# Editing a minibinder against a C2 domain-containing protein

Our target was a C2 domain-containing protein from Kalanchoe fedtschenkoi, possibly just one domain of it: MSSSKILEVTLISCEGLTISRKKSLKRNARGVIRVPPSMEVFSTNLDKEGGAHPRWNEKFTMEMPPRAAGFDVEVCDGFGKVIGAARVPATDFSSGVLPDGHLNFLSYRLRERSGKFNGVVNVSVRVVKRKEEEGNGFGCGYVVGVPSRVVTGFPVFSGTN

We began with this 81-residue minibinder: MKLDVPYEVKEITIEKDGEKVEAFLLKFESKSGALQETLMAKPEDIEKLSKMMGEGTSFLEFENIEEVEEYAEKILREFVL

Computed backbone of the complex, before any changes:
């Protein structure tokens, strides 16, 4: 039986985005997630407040095909130009040493098409569903009906107690 | 034997919507270049932490930071080496 995975991916924020050598991004950053070979695209709202440090906190529920190696995150300016991208490999959030349902916080350096680094993107990833094996609904992947644009506050991490 | 890789383990307080819960945090850089943070829980705090992070969130359970340090080697071998 093939096993697809349901992911909850939160596109949290970026830091340090630039549009040219000495110019920071000023407004309207948008995050985009793609899961090849799927044709689905997940897009955030424009961030109008954070400039070079956009914050979205937007959650997407997506199906990851059984043989997909990961997903791609792109960050665009307000005109739709991709200014940085990163690949999130499945091995960073899908492993036998962490339980299914574990929430992974991951940060990646973004790369321009030239290969030059441009900023950092912060995401969280949770593998939600493996119900095809236990709660069988006759073999179809079951997507939980969660709004794709649920924006939630993230916990504030304090230092040592 | 400890691995010769950079990592950090610490106890932290997580606060959301006026609720506070203690948890363990493991931070490291994975071999893919990601900075990764892993939350782990004390058994008594599992339900509260799960609700804070989203219904259905699962955690590795440890009584204390020493147990976390022992398990950290297994995690680091998987993600760093």

The site ran mainly from target P89 to R109: a short helical turn carrying D92, a loop through V97, L98 and P99, then a strand. The binder's third strand paired with target F105 and S107, its loop around S58 met target G101, and its second helix set F79 against the target loop. Throughout, residues numbered above 81 are the target's and the rest are the binder's.

Every structure and outcome here was computed, and no binding was measured. Each step edited the best design so far, the parent sequence.

## L60->F

L60->F was inferior by the score. The loop leucine had rested on target P99, and the larger ring reached L98 too. The added contact leaves the setback unexplained.

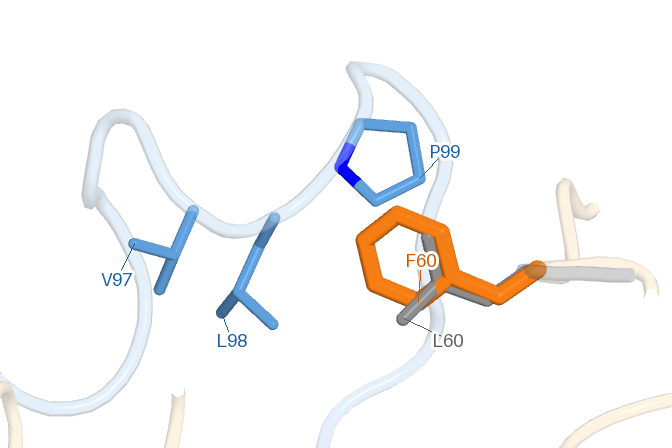
L60->F near target V97, L98 and P99, with the old side chain gray, the new one orange and target residues blue. Each close-up shows one of several predicted models, with close polar atoms joined by dashes; the description keeps to bonds found in a majority of the models.

## E15->V/E22->I/S30->R

The score also rated E15->V/E22->I/S30->R inferior. Strand positions 15 and 22 stayed off the target. R30 replaced serine's hydrogen bond to target D92 with a salt bridge and bonded to the T91 backbone. However, the binder shifted, separating S58 from P99 and Y71 from V97, which may have outweighed the charge pairing.

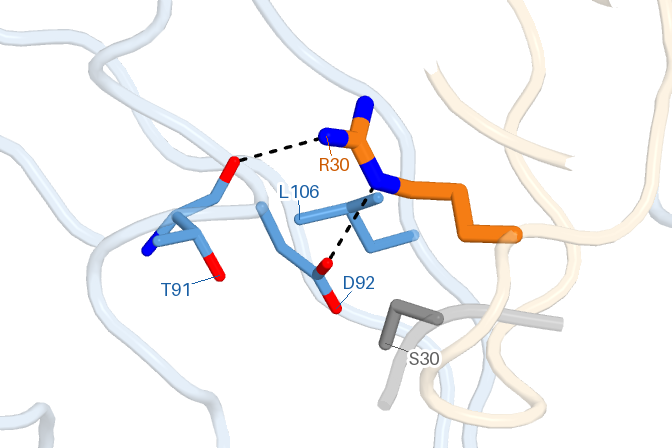
S30->R beside target T91, D92 and L106.

## L25->P/L35->Y/K74->R

L25->P/L35->Y/K74->R proved far inferior, and no reliable complex was predicted. L35 had paired with target S107, and K74 had lain against V97. L25 had no stable target contact, but proline lacks the backbone NH used in sheet pairing and may have disturbed the binder's own second strand.

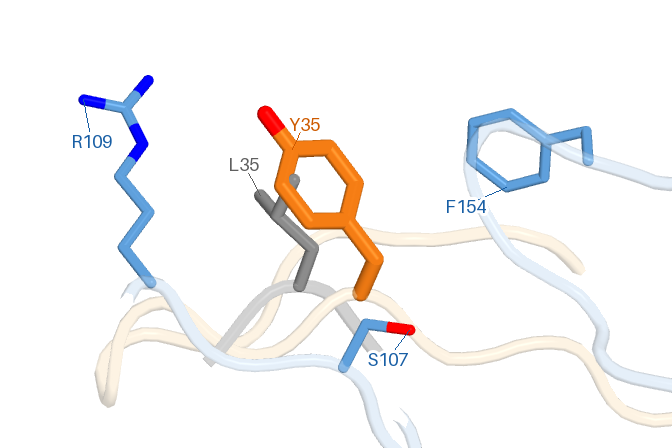
L35->Y with target S107, R109 and F154.

## E55->K/L60->Y/F79->M

With E55->K/L60->Y/F79->M, the design was far inferior by the score. Loop position 55 lost its backbone bond to target R126, and flexible M79 lost the ring's contact with S95. Y60 added a hydrogen bond to the V97 backbone, but S58 left P99 and D100. No single edit could be blamed.

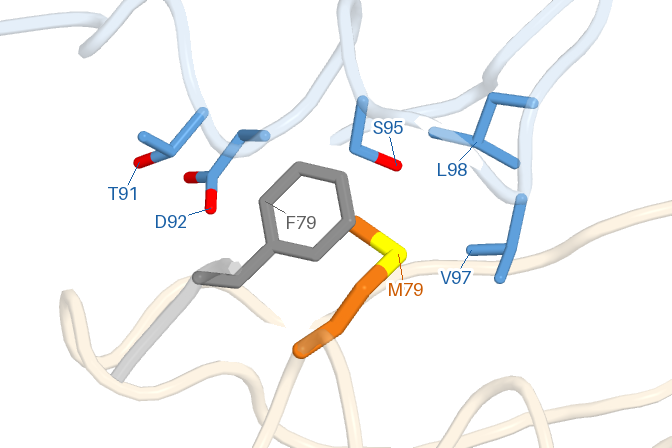
F79->M among target D92, S95, V97 and L98.

## S32->T/K48->E/F79->Y

S32->T/K48->E/F79->Y came out far inferior. T32 kept its loop's hydrogen bond to target D92 and added P89, while helix position 48 remained off the interface. Phenylalanine 79 had nestled among D92, S95, V97 and L98, whereas tyrosine only grazed D92, perhaps because its hydroxyl fitted poorly there.

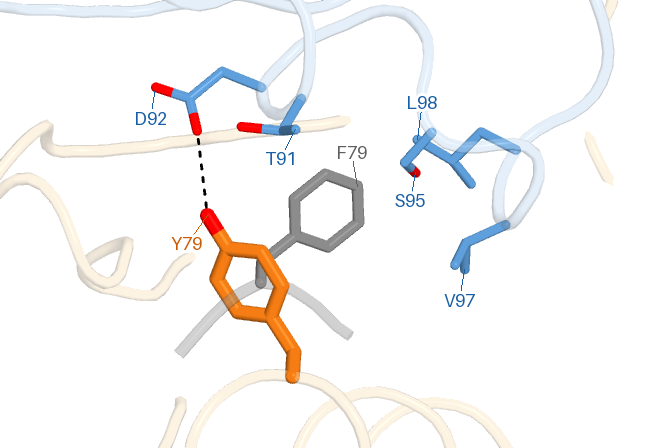
F79->Y among target D92, S95, V97 and L98.

## Q36->P/T57->Q/S58->A

By the score, Q36->P/T57->Q/S58->A was far inferior, and its placement was too uncertain to read contacts. Q36 had touched target L106 and bonded to the D92 backbone, T57 had skimmed L103, and S58 had held P99 through G101. Proline within the pairing strand was a plausible cause, though not isolated.

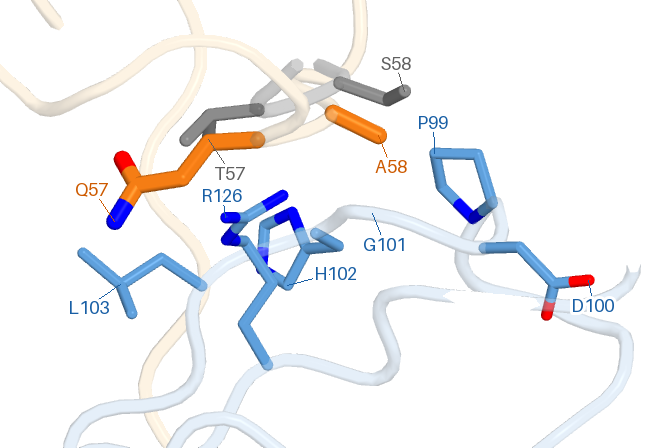
S58->A/T57->Q near target P99, D100, G101 and L103, with the variant laid onto the earlier pose.

## E15->Q/E55->F/T57->E

The design bearing E15->Q/E55->F/T57->E was far inferior. Q15 stayed clear of the target. F55 traded the backbone bond to target R126 for contact with L103, and E57 only brushed G101. Bulk and a relocated charge may have unsettled this binder loop.

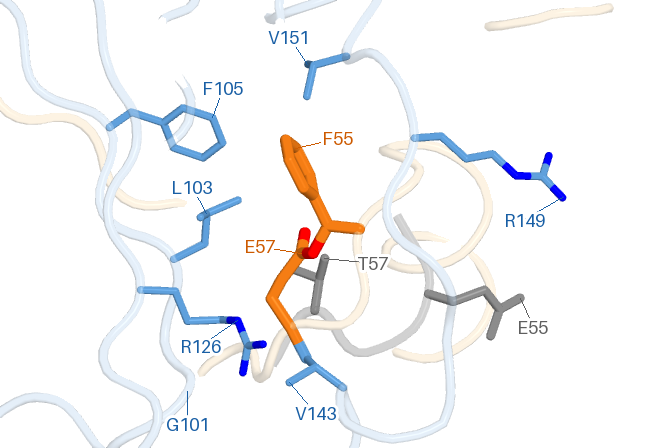
E55->F/T57->E near target G101, L103 and R126.

## I14->T/L25->I/E37->F

I14->T/L25->I/E37->F rated far inferior as well. Strand positions 14 and 25 had no lasting target contacts, so any effect was probably on the fold. F37 preserved backbone pairing with target F105 and added its ring against F105, F154 and P155. But the binder moved, and S58 slid from P99, D100 and G101 to H102 and L103.

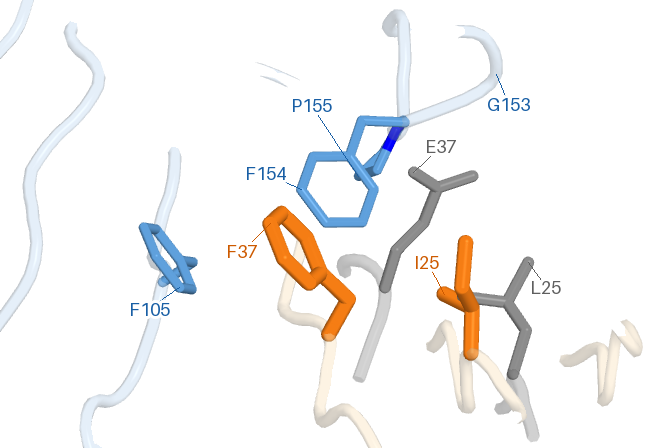
E37->F/L25->I with target F105, F154 and P155.

## F79->L

On its own, F79->L was inferior by the score. Leucine made only glancing contact with target T91, S95 and V97, and S58 lost P99. Hydrophobicity alone seemed insufficient, suggesting that the flat ring's shape mattered.

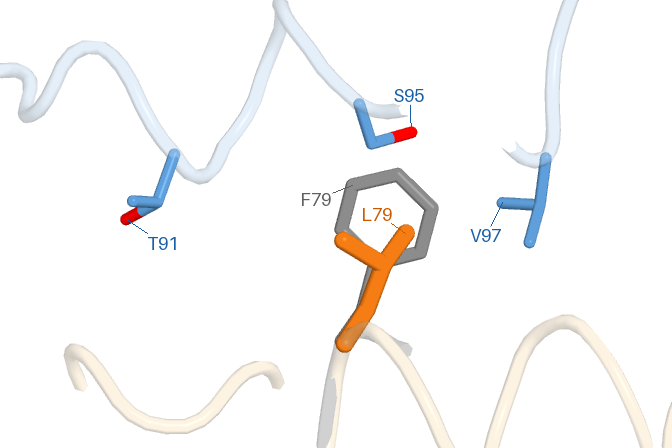
F79->L beside target T91, S95 and V97.

## E22->Q/T38->V/L60->F

E22->Q/T38->V/L60->F left the score essentially level, so the parent sequence stayed. Q22 made no stable contact. In the pairing strand, V38 settled against target L98, which threonine had only grazed. F60 spread across V97, L98 and P99, while S30 lost its bond to D92. Since L60->F alone had been inferior, a companion edit may have offset it.

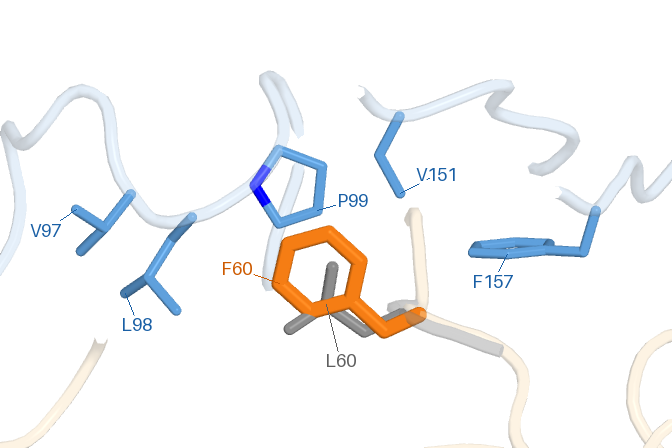
L60->F with target V97, L98 and P99.

## F79->Y

Taken alone, F79->Y was inferior to the parent sequence. Of phenylalanine's partners, tyrosine kept only target V97, and S58 lost its packing on P99 and G101. One added hydroxyl apparently sufficed to reseat the binder.

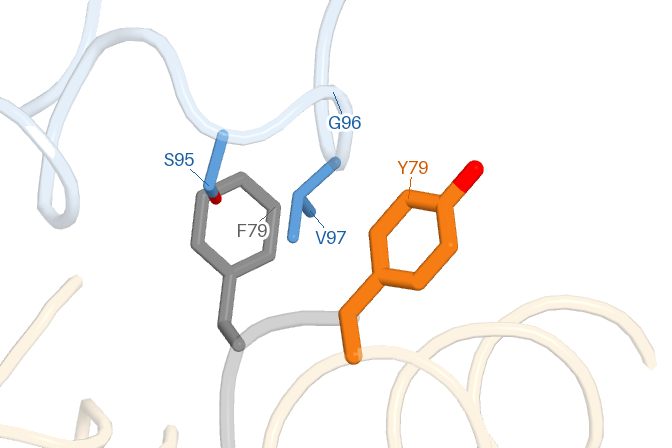
F79->Y beside target S95, G96 and V97.

## T13->V/L25->F/E78->Q

The score judged T13->V/L25->F/E78->Q inferior. V13 just brushed target S158, and F25 stayed off the interface. In the second helix, Q78 still lay against S95 and V97 but lost glutamate's hydrogen bond to S95. A neutral amide is a weaker acceptor, though the strand edits could also have mattered.

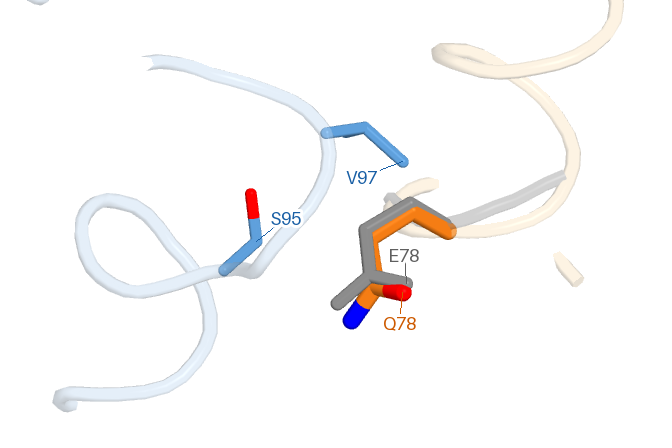
E78->Q against target S95 and V97.

## T38->V

T38->V was superior by the score and became the parent sequence. Both threonine and valine only skimmed target L98 and H102, so the contacts did not explain the gain, although the binder shifted. Valine swaps a hydroxyl for a methyl while keeping a strand-friendly branched shape, which may suit the neighboring leucine.

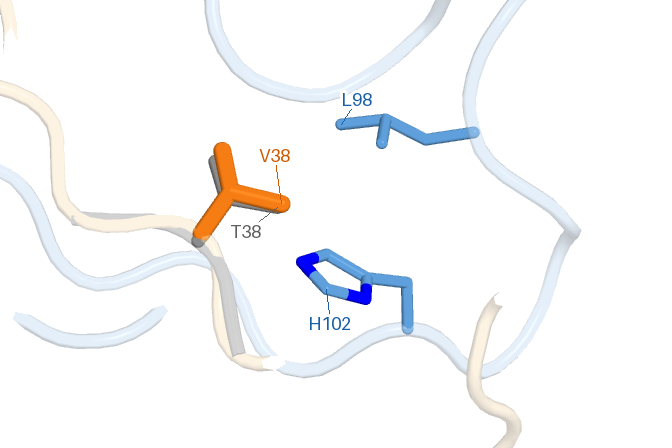
T38->V near target L98 and H102.

## E55->P/S58->A/E61->P

E55->P/S58->A/E61->P proved superior and was carried forward. Position 55 only grazed target R126 before and after, and 61 stayed off the target. A58 gave up the bond to D100, kept P99 and G101, and added a backbone bond to H102. Binder T57 and F59 gained L103, and L39 gained F105, while K74 loosened from V97. The prolines may have stiffened the loop in a useful shape, but the credit belonged to the group.

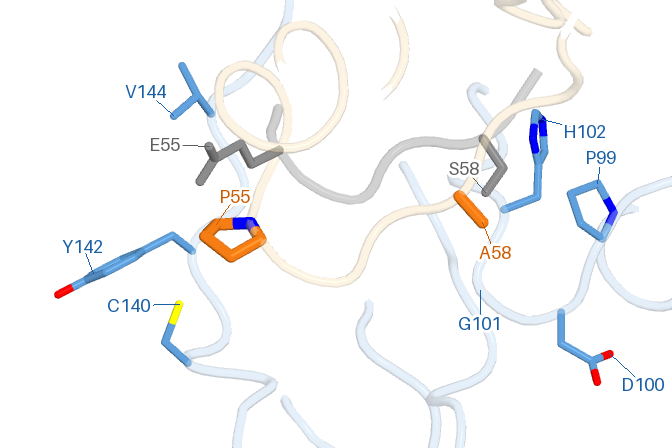
S58->A/E55->P with target P99, D100, G101 and H102.

## L25->Y/K74->R/F79->W

Against this parent sequence, L25->Y/K74->R/F79->W was far inferior. Y25 reached target F157, but R74 lost its faint contact with V97. W79 lay on V97 instead of D92, S95 and L98, perhaps too large for phenylalanine's place. The binder shifted, undoing the contacts of L39 with F105, T57 with L103 and A58 with P99.

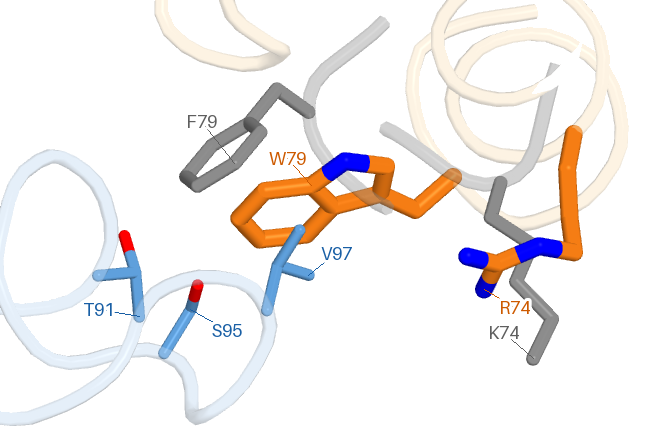
F79->W/K74->R near target T91, S95 and V97.

## E11->D/S32->T/A58->E

E11->D/S32->T/A58->E was superior by the score and was kept. Strand residue D11 remained off the interface. T32 retained the hydrogen bond to target D92 and packed against P89 and D92, although Q36 lost its bond to the D92 backbone. E58 preserved alanine's contacts and added a salt bridge to K129. Either interface edit could have helped.

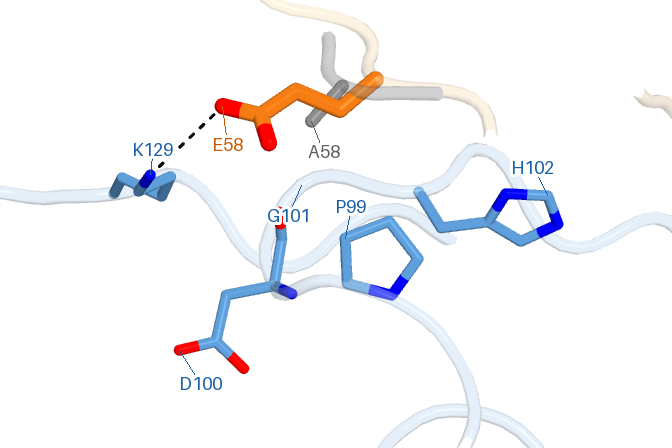
A58->E with target P99, G101, H102 and K129.

## What this target wants

The best design carried E11->D/S32->T/T38->V/E55->P/S58->E/E61->P. It was far superior to the start by the score, with a confidently predicted interface: MKLDVPYEVKDITIEKDGEKVEAFLLKFESKTGALQEVLMAKPEDIEKLSKMMGPGTEFLPFENIEEVEEYAEKILREFVL

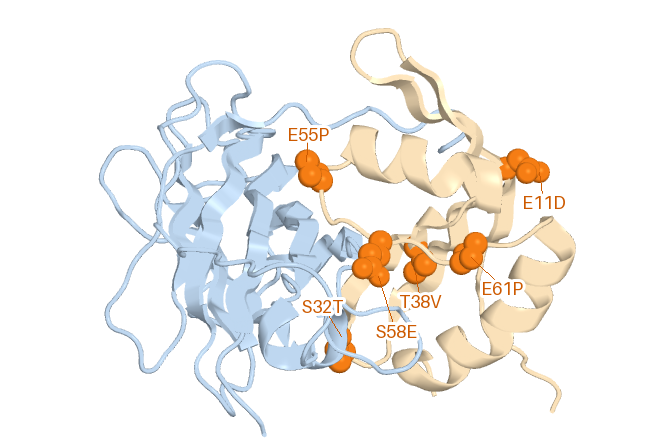
The final complex, target pale blue and binder pale orange, with side chains that differ from the start as orange spheres.

The predictions favored an intact binder strand, with L35 and E37 pairing through their backbones to target S107 and F105. Around it, A34, Q36 and L39 covered Y108, L106 and F105, and E29 paired with R109. Position 32 suited a small hydroxyl side chain facing D92, and 38 favored valine over threonine.

The binder loop fared best with G56 bonded to R126, T57 and F59 on L103, and an acidic residue at 58 reaching K129 while its backbone held G101 and H102. The prolines at 55 and 61 had support only within a group of edits. At 60, leucine was preferred to phenylalanine.

In the second helix, the predictions favored phenylalanine at 79, with Y71, K74 and E78 gathered around target V97. They argued against replacing F79, putting proline in strands, or gaining contacts at the cost of position 58's hold on P99: every variant seen to lose that contact was inferior.